Antibody Fv variants against a MerR HTH family regulatory protein

The target is a MerR HTH family regulatory protein from Actinomycetes.

Target sequence: MKQRTRGRTVPTELAALAAGVSAATIRKWASRGRLTRYGSRNKAEYSLDELREILRENAARIAV

Starting Fv, numbered sequentially along its heavy (H:) and light (L:) chains: VH: QVQLQQSGPRLVRPSQTLSLTCAISGDSVSTIGRAWSWIRQSPSRGLEWLGRTVYIEIWFNDYAVSVKSRITVNPDTSRNQFTLQLNSVTPEDTALYYCARGLVKGGILIPGAFEYWGQGTLVTVSS VL: QSALTQPASVSGSPGQSITISCTGTSSNIGGNDYVNWYQQHPDKAPKVLLYEVSKRPSGVSSRFSGSKSGNTASLTISGLQAEDQADYHCSSKVDLTGTVFGGGTKLTVL

This is the structural model for those sequences.
Amino acid sequence: MKQRTRGRTVPTELAALAAGVSAATIRKWASRGRLTRYGSRNKAEYSLDELREILRENAARIAV
Amino acid sequence: QVQLQQSGPRLVRPSQTLSLTCAISGDSVSTIGRAWSWIRQSPSRGLEWLGRTVYIEIWFNDYAVSVKSRITVNPDTSRNQFTLQLNSVTPEDTALYYCARGLVKGGILIPGAFEYWGQGTLVTVSS
Amino acid sequence: QSALTQPASVSGSPGQSITISCTGTSSNIGGNDYVNWYQQHPDKAPKVLLYEVSKRPSGVSSRFSGSKSGNTASLTISGLQAEDQADYHCSSKVDLTGTVFGGGTKLTVL
Repeated sequence: MKQRTRGRTVPTELAALAAGVSAATIRKWASRGRLTRYGSRNKAEYSLDELREILRENAARIAV
Repeated sequence: QVQLQQSGPRLVRPSQTLSLTCAISGDSVSTIGRAWSWIRQSPSRGLEWLGRTVYIEIWFNDYAVSVKSRITVNPDTSRNQFTLQLNSVTPEDTALYYCARGLVKGGILIPGAFEYWGQGTLVTVSS
Repeated sequence: QSALTQPASVSGSPGQSITISCTGTSSNIGGNDYVNWYQQHPDKAPKVLLYEVSKRPSGVSSRFSGSKSGNTASLTISGLQAEDQADYHCSSKVDLTGTVFGGGTKLTVL
């Protein structure tokens, strides 16, 4: 059984890399409430679990 | 230094699966923030990015829309390599295939920039 | 067909400057600064020349410069040399669809 770490957060640049989008898009998702911003003013971080959910919602289903 | 060594068949029949391997030396496939991509080149379509895998505490994949239904990019940490599988190939998939590592500057991946490339594998899809 | 449009060929003489254009849309070049340029000599893999519109990796000559206005990115090569004869490709990030390339431009140094 694969375990996923809930609440694990990463800096903006890693969040962008994980999601396959620009850092500006990550910030836009956060400002629009789709993605929760954690951390301090200078060190924004974002949840990997929330990112995965956004990607699932946005993507057409990949044939497997 | 970082080197990417490709292997795999050069001839594949239509409807079969194209499988290529990229072995990595001088880096680890599971280094956080390293993106590992497949890119192909043909006279009719030029360079095409196909997809990539990246390790950020879990594995994330991103695939080009044109191949998304047929492609899988898999990391193999035990062999320090990553693979391309492209299902249901047609002669239009004939191309020179490259593996590549994304450019990293100051610890930050630069989207769409590829610093290290494999030697290329010309794959012909034909009966 | 390429998502980004480049001229098929350009030419120049040693010592001259040339510019190669790369035109896309607001969903790629116009929408982000992840615009890159590659040089490719015959039978070699592409080599990144510029990233983030205008930044040069270590070891790339300052003769290569880049800019972007609206949906068009430009590569300028000053002080042309024989070794600059190659194919040049642009690319741009497209969110959730990855990276797209131009069709390539063959530069001939006369």

Every structure and outcome here is predicted by computation rather than measured.

1. H:Val54→Ala with H:Ile108→Val gives a large predicted loss against the starting design, which remains the template. There, H:Val54 rests on target Leu17 and H:Ile108 on target Glu13. Both edits remove nonpolar surface, which may loosen the fit, but the variant cannot be placed reliably and neither edit can be singled out.

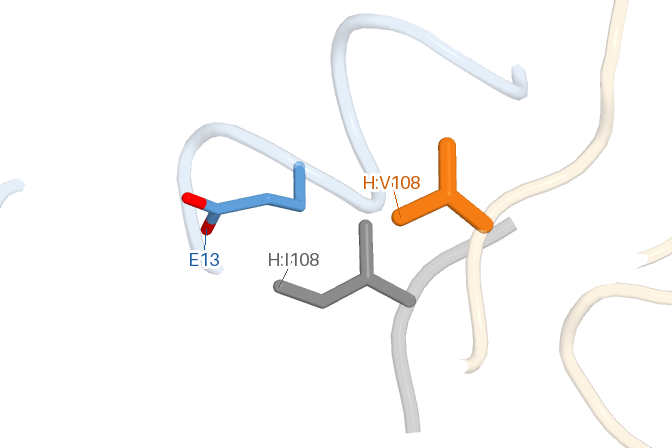
H:Ile108→Val beside target Glu13, with the old side chain gray, the new one orange and the target blue. Dashes in these pictures mark polar contacts in a single prediction; the text follows the consensus of the predictions, so the two can differ.

2. With H:Ile56→Val and L:Lys93→Phe, computed binding goes up sharply. H:Val56 keeps target Leu14, Leu17 and Ala18 and adds Val10 and Leu48. L:Phe93 gives up lysine's hydrogen bond to the target Gly20 backbone but stays against Val21. A compact valine may seat better, and phenylalanine may avoid burying a charge; either could explain the gain. This becomes the template.

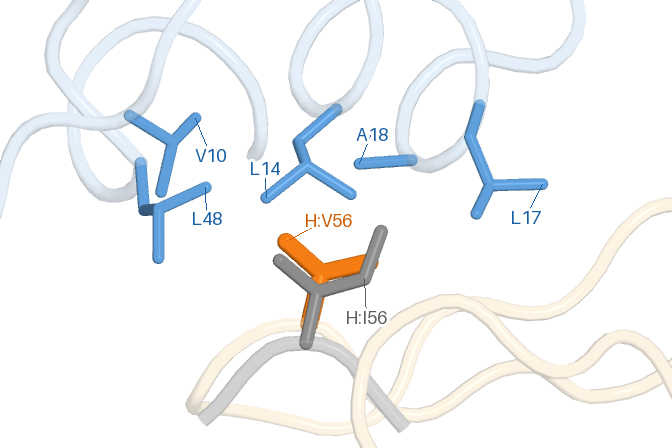
H:Ile56→Val among target Val10, Leu14, Leu17, Ala18 and Leu48.

3. H:Ile32→Asn with H:Ala35→Val leaves the prediction about level. Polar H:Asn32 only grazes target Leu14, where isoleucine packed, while H:Val35 firms up a marginal contact with target Leu17. These shifts may cancel, and the template stays.

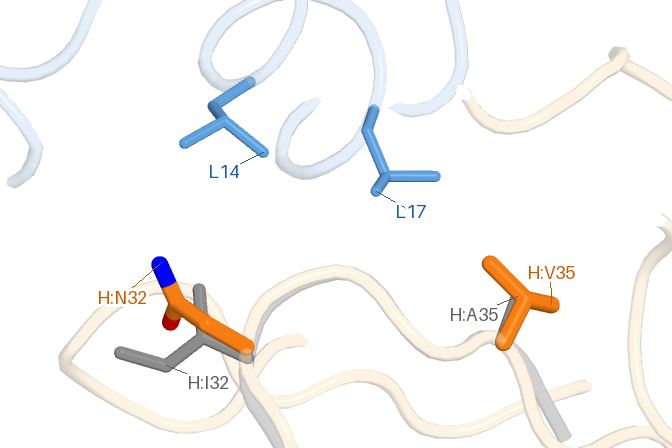
H:Ile32→Asn and H:Ala35→Val near target Leu14 and Leu17.

4. L:Phe93→Leu underperforms badly in silico and is dropped. The template's ring lies against target Val21, whereas the leucine variant has no dependable pose. This template may rely on the broader aromatic surface, though there are no new contacts to confirm it.

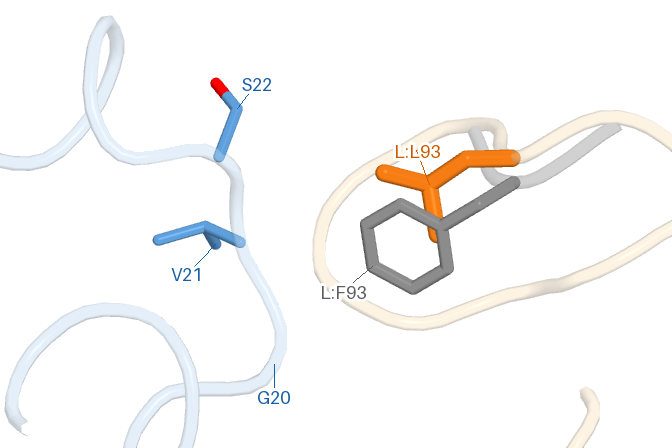
L:Phe93→Leu, overlaid on the template's pose, with target Gly20, Val21 and Ser22.

5. H:Gly33→Lys with H:Arg52→Leu is computed to be strongly unfavorable, and the template stands. No reliable complex emerges. Lysine may crowd target Leu14 and Leu17, which glycine just brushes, and leucine cannot replace arginine's hydrogen bond to the target Leu17 backbone. Either edit could be responsible.

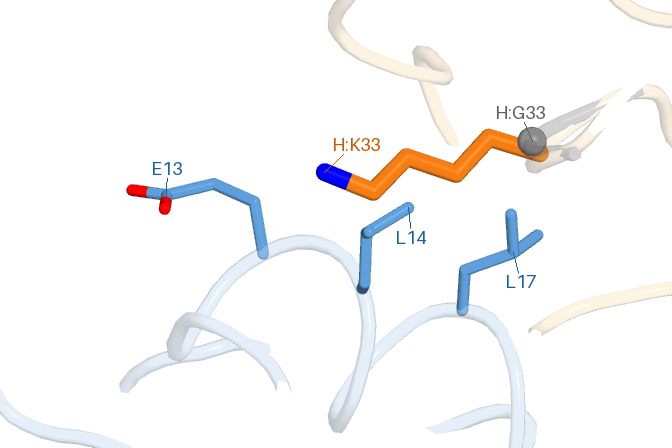
H:Gly33→Lys, overlaid on the template's pose, with target Glu13, Leu14 and Leu17.

6. H:Glu57→Thr comes out ahead in the prediction and is carried forward. Glutamate forms a salt bridge with target Arg8 and touches Leu48. Threonine still packs against target Arg8 and hydrogen-bonds to it through both backbone and side chain. Elsewhere, H:Arg52 gains packing on target Leu17 and L:Tyr34 on target Ser22. The shorter residue may let the loop settle better, outweighing the lost charge pair.

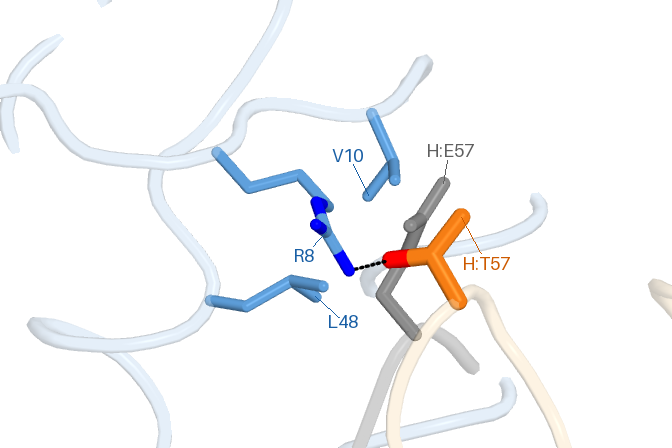
H:Glu57→Thr with target Arg8, Val10 and Leu48.

7. H:Thr57→Asp with L:Phe93→Lys sends computed binding far down, so neither is kept. The template holds target Arg8 through H:Thr57, and target Gly20 and Val21 through L:Phe93; the variant's placement is uncertain. Burying new charges may be costly, but the starting design accommodates lysine here, so the cause is unresolved.

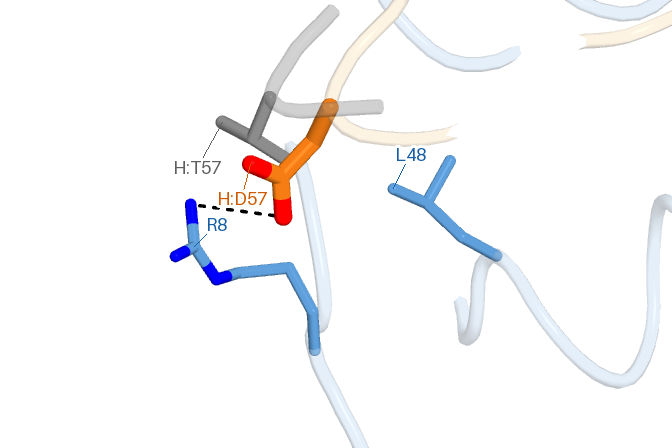
H:Thr57→Asp with target Arg8 and Leu48.

8. H:Ile32→Ser with H:Gly102→Asp makes little predicted difference, and the template stays. H:Ser32 loses the packing on target Leu14, while H:102 has no persistent target contact before or after. As in variant 3, the isoleucine appears dispensable.

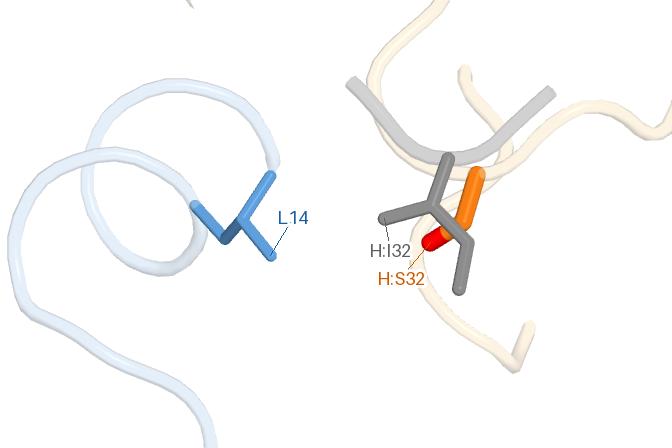
H:Ile32→Ser near target Leu14.

9. H:Ala35→Thr with H:Val56→Tyr falls far behind in the prediction and is set aside. H:Tyr56 keeps target Leu14 and Leu17 but trades Ala18 and Leu48 for Glu13. H:Thr35 loses alanine's faint contact with target Leu17, and the H:Thr57 hydrogen bonds to target Arg8 disappear. Tyrosine's bulk plausibly displaces the loop, although its effect is not isolated.

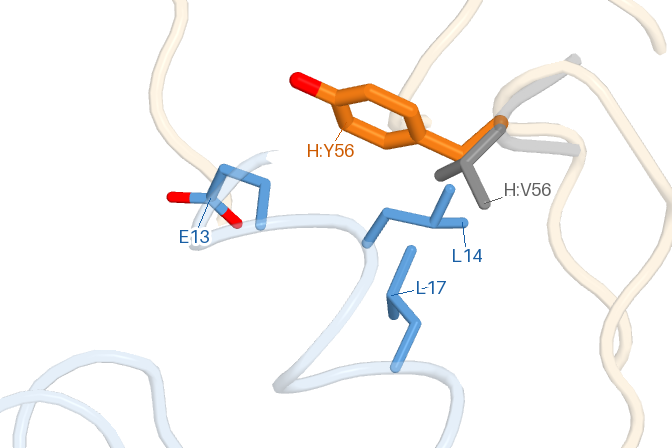
H:Val56→Tyr with target Glu13, Leu14 and Leu17, the template overlaid on the variant's pose.

10. H:Ile58→Glu with H:Leu109→Ser yields a predicted gain and becomes the template. H:Glu58 retains isoleucine's packing on target Leu48 and Arg52 and adds a salt bridge to that arginine, despite the like charge of target Asp49 nearby. H:Ser109 contacts target Leu17, as leucine did. The charge pair is a plausible cause, but the serine may contribute too.

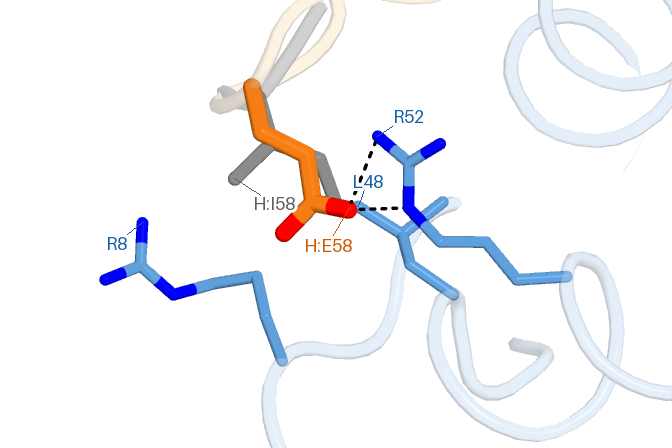
H:Ile58→Glu with target Arg8, Leu48 and Arg52.

11. H:Ala35→Ile is computed to be roughly neutral and is not adopted. Isoleucine packs against target Leu17, which alanine only skims, but H:Val54 loses its contact with that residue. Packing seems to be redistributed rather than improved.

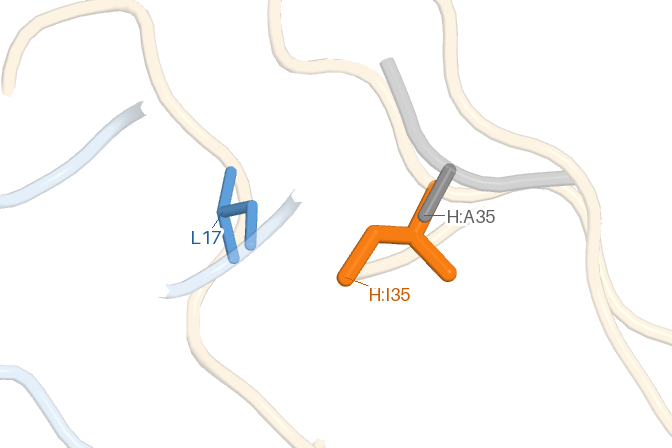
H:Ala35→Ile beside target Leu17.

12. After L:Leu96→Tyr, computed binding holds about steady. Leucine touches target Val21 and forms a backbone-to-backbone hydrogen bond with Gly20. Tyrosine instead packs against and hydrogen-bonds to target Trp29. The exchange looks even, and the template keeps leucine.

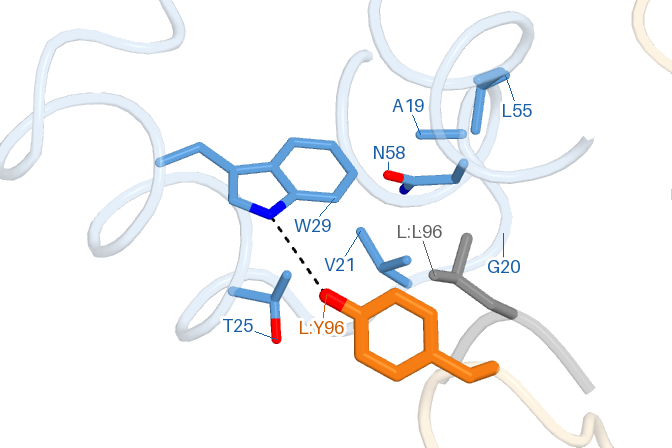
L:Leu96→Tyr with target Ala19, Gly20, Val21, Thr25, Trp29, Leu55 and Asn58.

13. H:Val54→Ile with H:Phe60→Ile underperforms in silico and is dropped. H:Ile54 keeps valine's contact with target Leu17. H:Phe60 spans target Ala18, Leu48 and Arg52, whereas isoleucine reaches only Ala18. Losing the ring's reach is the likelier explanation, though extra bulk at H:54 could also matter.

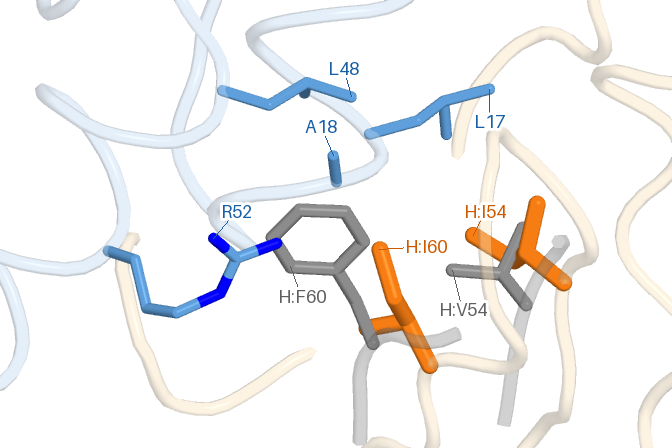
H:Phe60→Ile and H:Val54→Ile with target Leu17, Ala18, Leu48 and Arg52.

14. H:Phe60→Trp with L:Phe93→Leu comes out about even in the prediction, leaving the template in place. H:Trp60 keeps phenylalanine's contacts and extends to target Leu55. L:Leu93 stays on target Val21 and exchanges Gly20 for Ser22. Given the large loss in variant 4, the cost of this leucine apparently depends on the surrounding design.

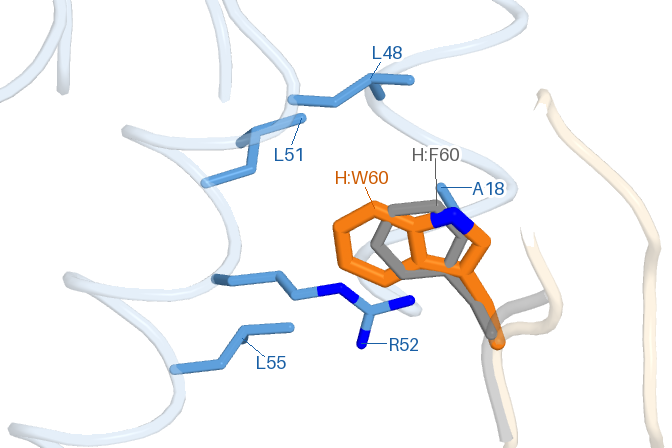
H:Phe60→Trp with target Ala18, Leu48, Leu51, Arg52 and Leu55.

15. H:Ser109→Asp brings no clear predicted gain or loss, so serine stays. Both side chains lie against target Leu17, and H:Arg52 adds a hydrogen bond to the target Ala18 backbone. Tolerance of a charge beside leucine suggests that H:109 is partly exposed to solvent.

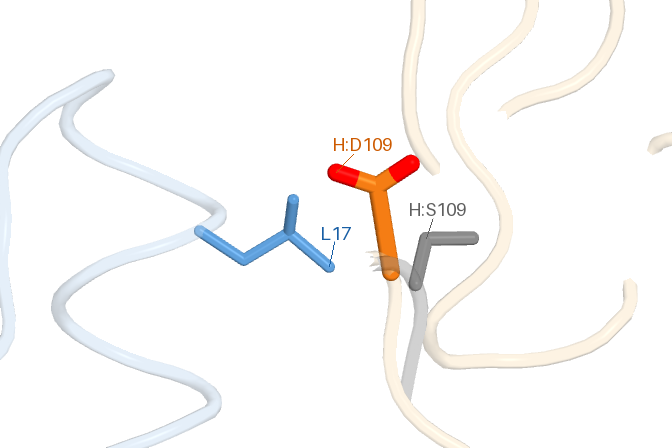
H:Ser109→Asp beside target Leu17.

16. H:Ile108→Val with L:Phe93→Leu roughly matches the template in silico and is not kept. H:Val108 retains target Glu13 and Leu14 and adds Leu17, while L:Leu93 again favors target Val21 and Ser22 over Gly20. Each edit featured in a large loss earlier, so the present template may be more forgiving, perhaps through its added salt bridge.

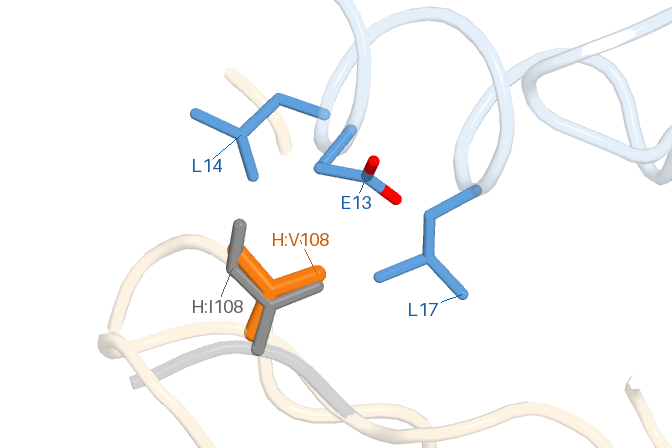
H:Ile108→Val with target Glu13, Leu14 and Leu17.

17. With H:Thr57→Phe and H:Phe60→Tyr, computed binding is essentially unchanged, as is the template. H:Phe57 extends from target Arg8 to Val10 and Leu48. H:Tyr60 trades target Leu48 for Leu55 and hydrogen-bonds to target Arg52, but the H:Trp59 backbone loses its bond to that arginine. Losses may offset the additions.

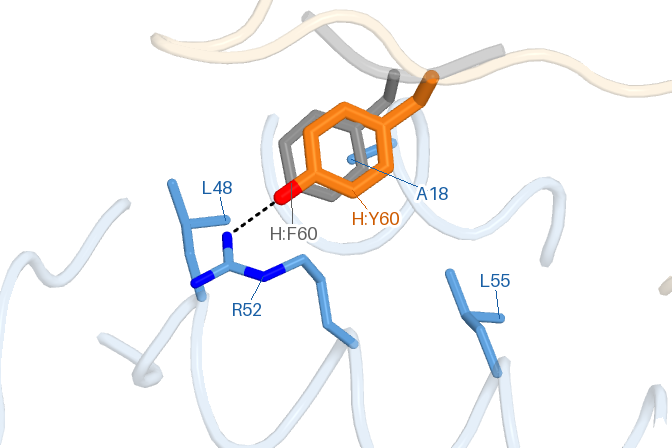
H:Phe60→Tyr with target Ala18, Leu48, Arg52 and Leu55.

18. H:Arg52→Leu with H:Val56→Tyr produces a large predicted loss and is discarded. H:Leu52 forfeits the hydrogen bond to the target Leu17 backbone and scarcely reaches that residue. H:Tyr56 keeps target Val10 and Leu14 but moves from Ala18 to Pro11. A missing polar anchor and excess bulk would fit variants 5 and 9, though neither edit is tested alone.

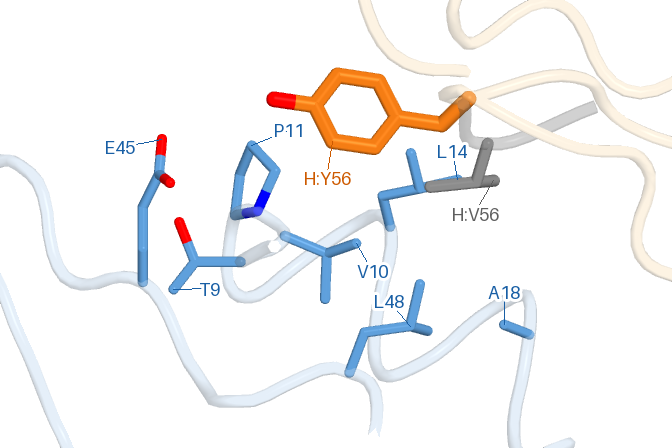
H:Val56→Tyr with target Thr9, Val10, Pro11, Leu14, Ala18, Glu45 and Leu48.

The best design is variant 10, which carries H:Ile56→Val, H:Glu57→Thr, H:Ile58→Glu, H:Leu109→Ser and L:Lys93→Phe. It comes out far ahead of the start in the prediction, with a confidently modelled interface.

Final Fv: VH: QVQLQQSGPRLVRPSQTLSLTCAISGDSVSTIGRAWSWIRQSPSRGLEWLGRTVYVTEWFNDYAVSVKSRITVNPDTSRNQFTLQLNSVTPEDTALYYCARGLVKGGISIPGAFEYWGQGTLVTVSS VL: QSALTQPASVSGSPGQSITISCTGTSSNIGGNDYVNWYQQHPDKAPKVLLYEVSKRPSGVSSRFSGSKSGNTASLTISGLQAEDQADYHCSSFVDLTGTVFGGGTKLTVL

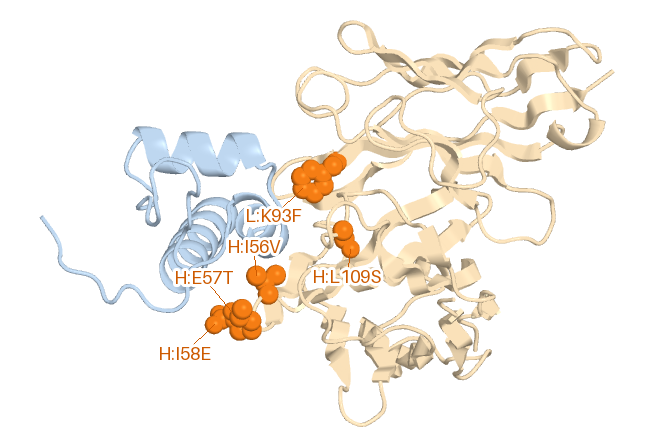
The final complex, with the target pale blue, the binder pale orange and side chains that differ from the start as orange spheres.

The predictions favor a binder whose CDR-H2 fits closely over the nonpolar patch of target Val10, Leu14, Leu17, Ala18 and Leu48. That means compact valines at H:54 and H:56 and an aromatic ring at H:60, where tryptophan and tyrosine also appear tolerated. Polar residues border this packing: H:Arg52 bonds to the target Leu17 backbone, and H:Glu58 pairs with target Arg52. Beside target Arg8, threonine is preferred to glutamate at H:57, the only gain traced to a single edit, so a salt bridge is not automatically the better choice.

CDR-L3 covers the target loop from Gly20 to Ser22. Phenylalanine is the most dependable choice at L:93, with leucine tolerated only in some backgrounds, while L:Asp95, never edited, hydrogen-bonds to the target Ser22 backbone and Thr25. H:32, H:35, H:109 and L:96 allow some variation with little predicted effect.

The predictions disfavor designs with tyrosine at H:56, leucine at H:52, lysine at H:33, alanine at H:54 or isoleucine at H:60, as well as H:Asp57 combined with L:Lys93. Each of these cautions is inferred from paired edits.